# Side-chain swaps in a minibinder against a bacterial N-acetyltransferase

The target was UDP-4-amino-4,6-dideoxy-N-acetyl-beta-L-altrosamine N-acetyltransferase from Pseudomonadaceae. Its site combined a helix bearing acidic and aromatic side chains with neighbouring helices, loops and strands.

Target sequence: MRGLGFSRKDFSLRPLTEGDSAAILRWRNEESIRSCMYNNRVIAWEEHQEWLHYELQNPDARHLIFLYRGKPAGYVAVSLIERRHQRCCWAFNLSDERDGLPKGIGAVMEYLALEYIFDELGIRKLCCEVLSFNERVTKLHKRFGFSEEGLLRQHVQRDDGLFDVVVLALFADHWHACRDQIAEGLFGGG

Starting 66-residue binder: MDELERLFRKLLRTRDDEEFFELFKQAKKEIKRLMKSASEEERKRLRRIFKVMQFQLSRWYFGFAQ

Computed backbone of the complex, before any changes:
Amino acid sequence: MRGLGFSRKDFSLRPLTEGDSAAILRWRNEESIRSCMYNNRVIAWEEHQEWLHYELQNPDARHLIFLYRGKPAGYVAVSLIERRHQRCCWAFNLSDERDGLPKGIGAVMEYLALEYIFDELGIRKLCCEVLSFNERVTKLHKRFGFSEEGLLRQHVQRDDGLFDVVVLALFADHWHACRDQIAEGLFGGG
Amino acid sequence: MDELERLFRKLLRTRDDEEFFELFKQAKKEIKRLMKSASEEERKRLRRIFKVMQFQLSRWYFGFAQ
């Protein structure tokens, strides 16, 4: 498959600020995003503000805005940073206004997030948990070199049932071995 | 202080999202009231309780699955 032809300079990550609060909540409450969360309830503004205030001061987390040509296009959360173990978790989602975004942009967001996690934060092992029905996200992670470490049966209880969770991990040495090939696929000529 | 401890224990045990945040708001209001006459030691304790509450909110409501 030929590269997607994205220009790296069109994309960046920056720290989340208070000014991003309304957009983050709007994205979180979009049905397609919300349905893939452990808690699929619509989140009220007041609840969101209490969460954000805590998280902006949390030394064990990083919250980043993914930008496409200077405009917010997605959100990346790095959580449970444990420096002793060089380990963390992550999650992310795209903006609710996908009509103005090119196909495949989620993979660019993942690439930049992995670059930040492994190369800037110096993480050794990145973990994530994905609801088992979300096969698209699991496939995306595996294309970046994540491997399954387990299945947590009936792990999440929501109003609409009990859900299994796939546990995935990516190691720094695998990322460093594969990142150039991944970048060629994203940013190589089209 | 007895009222805050009661609210905090209920908050840690509830399984209901709406009840959780109602208890959160009540406990926050009680902390604010206690802060008005709190000693330095009491203020440190109240801040610690509030951080635990905020951590619970973060873990419960915004834990990510992707």

In the starting model, binder helix 2 faced target R41, E46, E47 and E50, helix 3 lay across target W51 and Y54, and the tail reached target A91 and F92. All structures and effects on binding described here were computed rather than measured. Each design carried one swap relative to the parent, meaning the best design up to that point.

## Y to L at position 61

Predicted binding improved after this swap, and the design became the parent. Y61, on binder helix 3, had packed against target I43 and E47. Leucine kept that packing and the backbone hydrogen bond to target R28, gave up a hydrogen bond to E47, and added contact with target W51. Nearby, binder Q54 gained a hydrogen bond to target E50, and binder F50 met target Y54. A better nonpolar fit may have outweighed the lost bond.

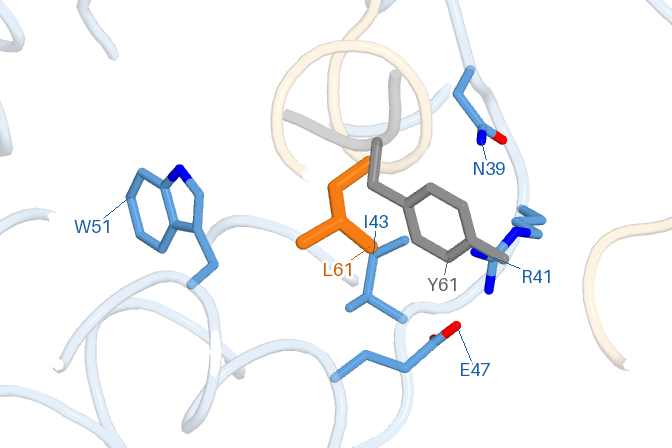
Y (gray) to L (orange) at position 61, with target N39, R41, I43, E47 and W51 in blue. Only one of the repeated predictions is pictured each time, with dashes for its possible hydrogen bonds; the description keeps to bonds found in a majority of the models.

## R to E at position 47

This swap gave essentially no change in predicted binding, and the parent was retained. Neither residue made lasting contact with the target from this part of helix 3, which probably explains why charge reversal was tolerated.

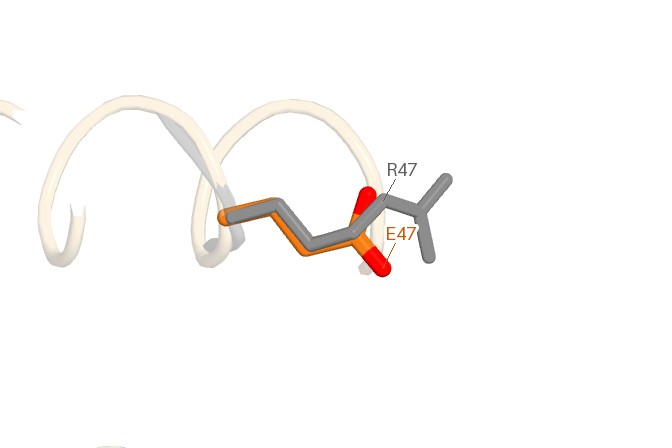
R to E at position 47, with no target residue near enough to draw.

## L to P at position 57

The binder with this swap was predicted to bind far less avidly than the parent. L57 had rested on target E50 and W51, whereas the variant could not be placed reliably. Proline lacks a backbone amide hydrogen and probably disrupted helix 3 at the centre of the interface.

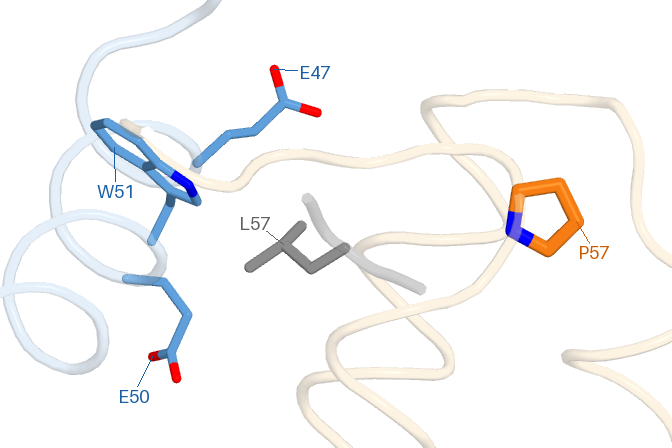
L to P at position 57, superimposed on the parent's pose beside target E47, E50 and W51.

## Q to A at position 54

This variant was expected to bind less tightly than the parent. Alanine still touched target Y54 but could not replace the glutamine's hydrogen bond to target E50, and binder F50 lost contact with Y54. Either loss may have contributed.

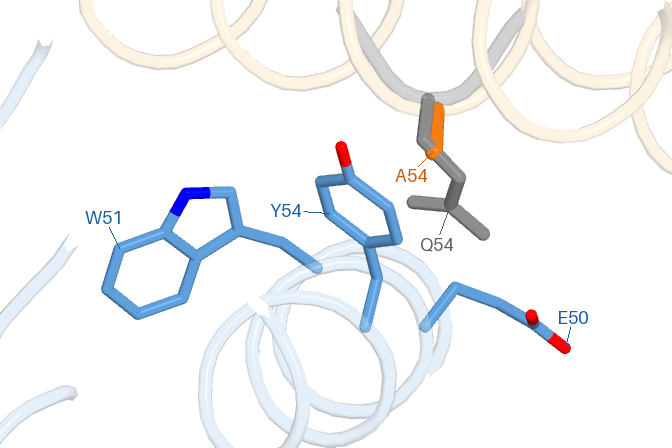
Q to A at position 54, with target E50, W51 and Y54.

## F to Q at position 62

This swap pushed predicted binding downward. The phenylalanine ring had packed against target R28, M37 and W51, while glutamine only grazed target Y38 and N39. A flexible amide was apparently a poor substitute for a broad aromatic surface.

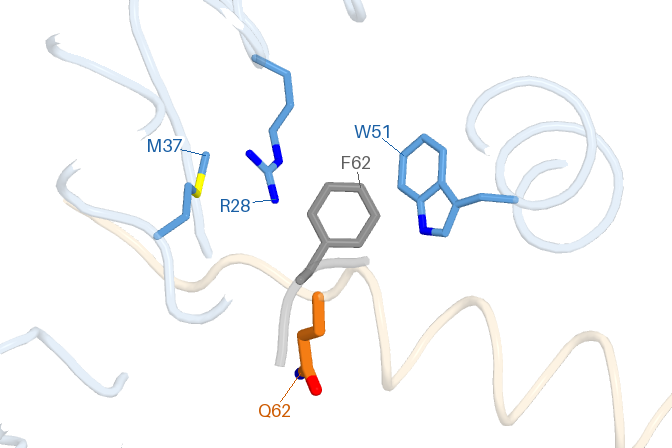
F to Q at position 62, with target R28, M37 and W51.

## F to M at position 21

Computed binding was reduced after this swap. F21, on binder helix 2, had spanned target E46, E47 and E50, but methionine reached only E47. Glutamates have nonpolar stems beneath their charges, and the ring probably covered these more fully.

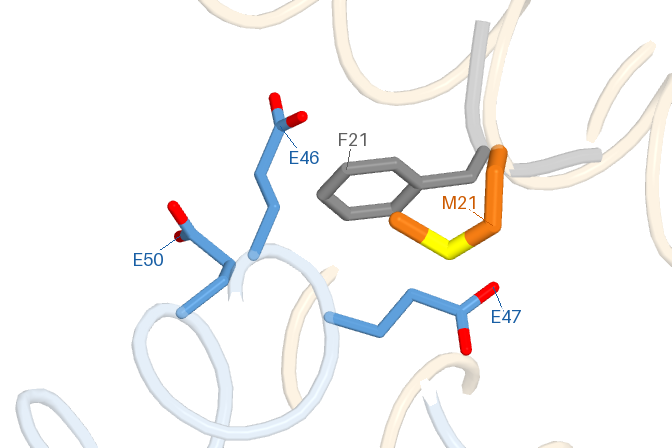
F to M at position 21, with target E46, E47 and E50.

## F to S at position 62

The prediction for this swap was a worse binder. Serine lost the ring's packing on target R28 and M37 and scarcely reached W51, and the backbone hydrogen bond from binder L61 to R28 disappeared. As with glutamine, the result suggested that the position needed a ring's bulk.

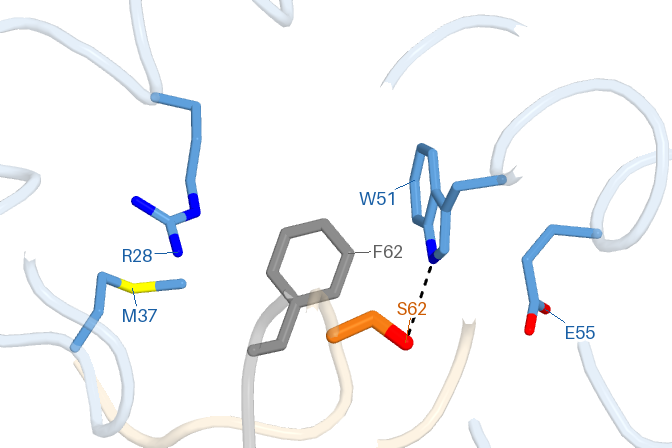
F to S at position 62, with target R28, M37, W51 and E55.

## L to V at position 61

With valine here, the binder was expected to bind less avidly than the parent. The backbone bond to target R28 and the contact with target W51 survived, but packing on target I43 and E47 did not. Valine, although hydrophobic, seemed too short to bridge these residues.

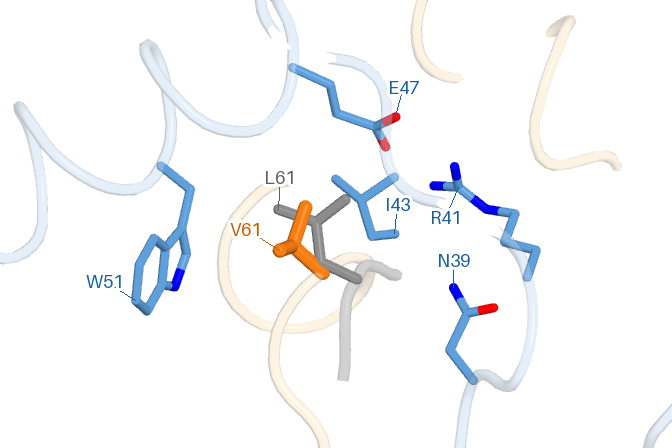
L to V at position 61, with target N39, R41, I43, E47 and W51.

## F to L at position 24

This variant was predicted to bind less tightly than the parent. Binder F24 had lain against target E50, which leucine only brushed, and the hydrogen bond from binder Q54 moved from E50 to the backbone of target W51. The larger ring may have supported the arrangement around E50.

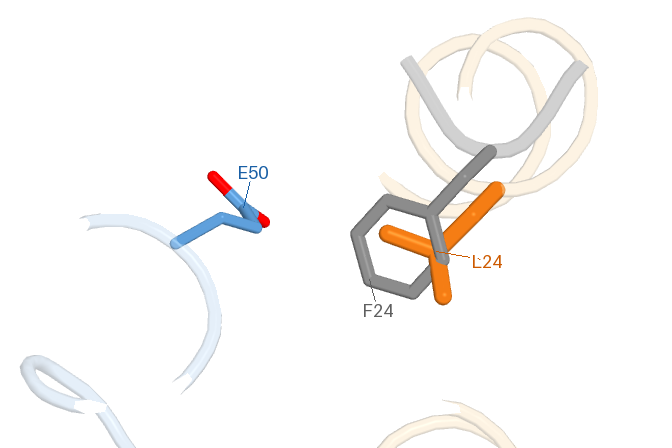
F to L at position 24, with target E50.

## K to M at position 51

This swap moved modelled binding downward. Both side chains made only marginal contact with target Y54, so direct contacts did not explain the result. Several contacts shifted elsewhere, including loss of the bond from binder Q54 to target E50 and of binder L61's packing on target W51.

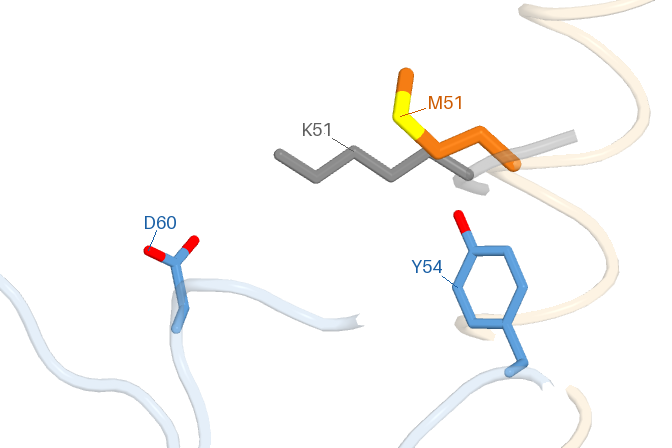
K to M at position 51, with target Y54 and D60.

## L to N at position 61

Predicted binding fell after this swap. Asparagine formed a hydrogen bond to target E47 but lost leucine's packing on target I43, E47 and W51, along with the backbone bond to target R28. Tyrosine and asparagine both bonded to E47 and both trailed leucine, suggesting that nonpolar fit mattered more here.

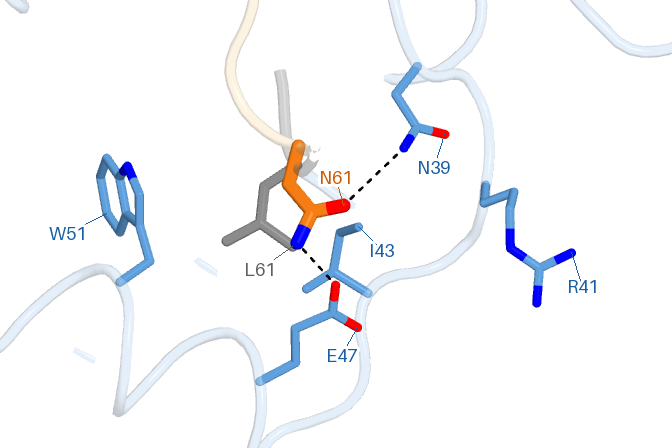
L to N at position 61, with target N39, R41, I43, E47 and W51.

## Q to M at position 66

This swap brought no appreciable change in computed binding and was not kept. The parent's terminal glutamine had only skimmed the target, around W90, A91 and V130, whereas methionine packed against target F92 and N93. Contacts from a presumably mobile chain end may have been worth little.

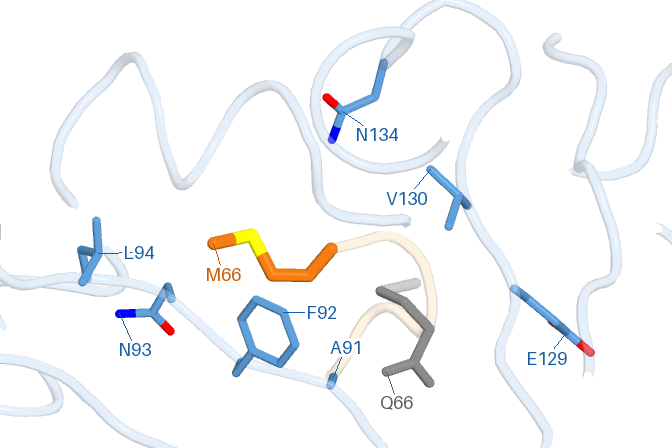
Q to M at position 66, with target residues including A91, F92, N93 and V130.

## F to Y at position 62

The binder with this swap was predicted to bind more avidly than the parent and replaced it. Tyrosine preserved ring packing on target R28 and W51, lost that on M37, and added a hydrogen bond to target H48. Unlike glutamine or serine, it supplied a polar group while keeping the ring, which plausibly accounted for the gain.

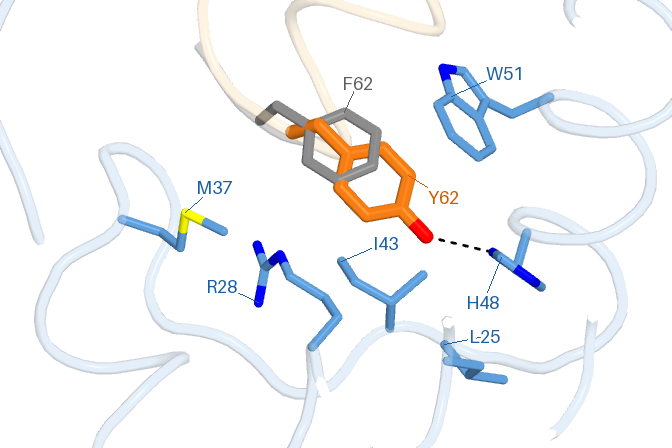
F to Y at position 62, with target L25, R28, M37, I43, H48 and W51.

## Q to F at position 54

This variant was expected to bind far less tightly than the new parent. Phenylalanine packed against target W51, Y54 and E55, but the hydrogen bond to target E50 was lost, as was a salt bridge from binder K51 to target D60. Together with the alanine result, this pointed to a role for the E50 bond. A bulky ring beside acidic residues may have added to the cost.

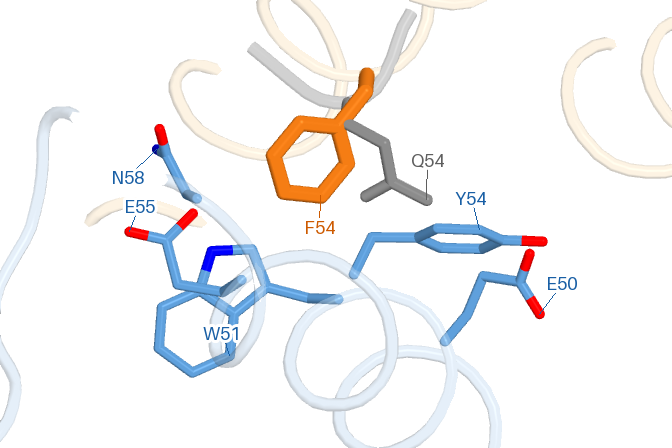
Q to F at position 54, with target E50, W51, Y54, E55 and N58.

## K to L at position 25

This swap left predicted binding about where it was, and the parent stood. Lysine's salt bridge with target E46 gave way to a glancing contact, while binder Q66 gained contacts with target F92. The bridge may have contributed little, or its loss may have been offset.

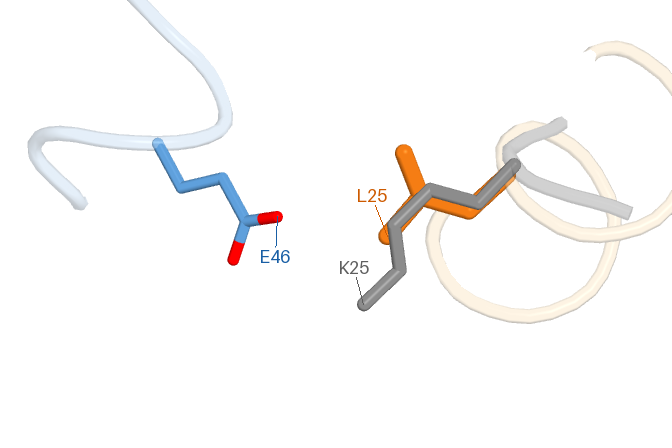
K to L at position 25, with target E46.

## A to I at position 65

Modelled binding was essentially unchanged after this swap, which was not carried forward. The parent's alanine had no persistent target contact, and isoleucine reached target E129. As at position 66, extra packing from the tail brought no evident benefit.

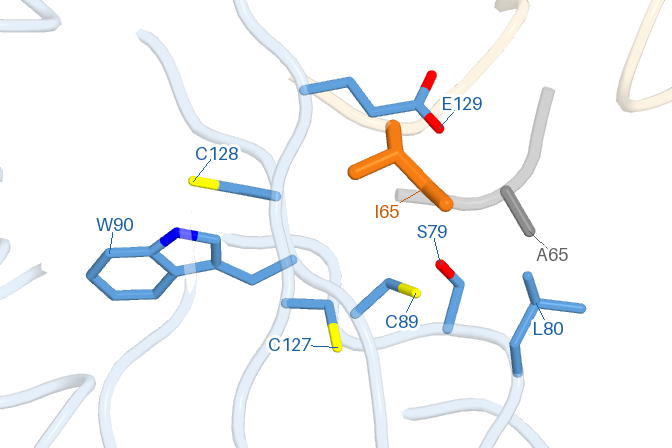
A to I at position 65, with the parent superimposed on the new pose near target L80, W90, C128 and E129.

## W to R at position 60

The prediction for this swap was a better binder, and it was kept. Both residues hydrogen-bonded to target N39 through their own backbone, and the only new contact was a hydrogen bond from binder D17 to N39. Arginine may have acted indirectly or suited the site's acidity, but its own contacts did not explain the gain.

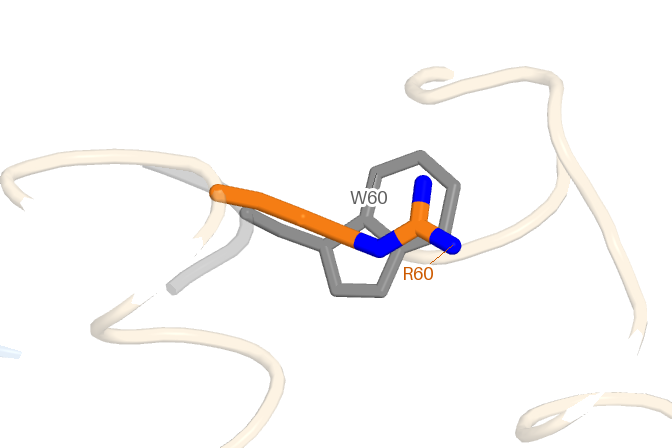
W to R at position 60, with no target residue within drawing range.

## The final design and the target's preferences

The best design combined Y to L at position 61, F to Y at position 62 and W to R at position 60. It was predicted to bind far better than the starting binder, and its interface was modelled with confidence.

Final sequence: MDELERLFRKLLRTRDDEEFFELFKQAKKEIKRLMKSASEEERKRLRRIFKVMQFQLSRRLYGFAQ

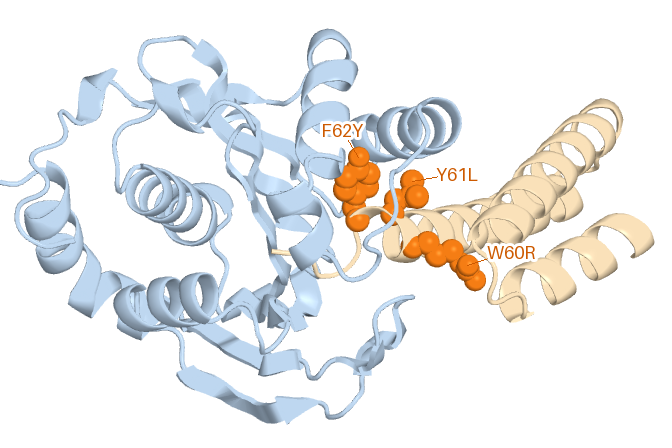
The final complex, with the target pale blue, the binder pale orange and the swapped side chains R60, L61 and Y62 as orange spheres.

The predictions favoured an intact binder helix 3 fitted around target W51. This meant leucine at 57, a nonpolar side chain at 61 able to span target I43, E47 and W51, and a ring at 62, preferably tyrosine bonded to target H48. Glutamine was preferred at 54, within bonding reach of target E50, and arginine outperformed tryptophan at 60. On helix 2, phenylalanines at 21 and 24 suited the target's glutamates, while binder positions 25, 47, 65 and 66 tolerated the one swap tried at each.

The predictions most strongly disfavoured proline at 57 and phenylalanine at 54. They also argued against alanine at 54, methionine at 51, short or polar residues at 61, and removing the rings at 21, 24 or 62.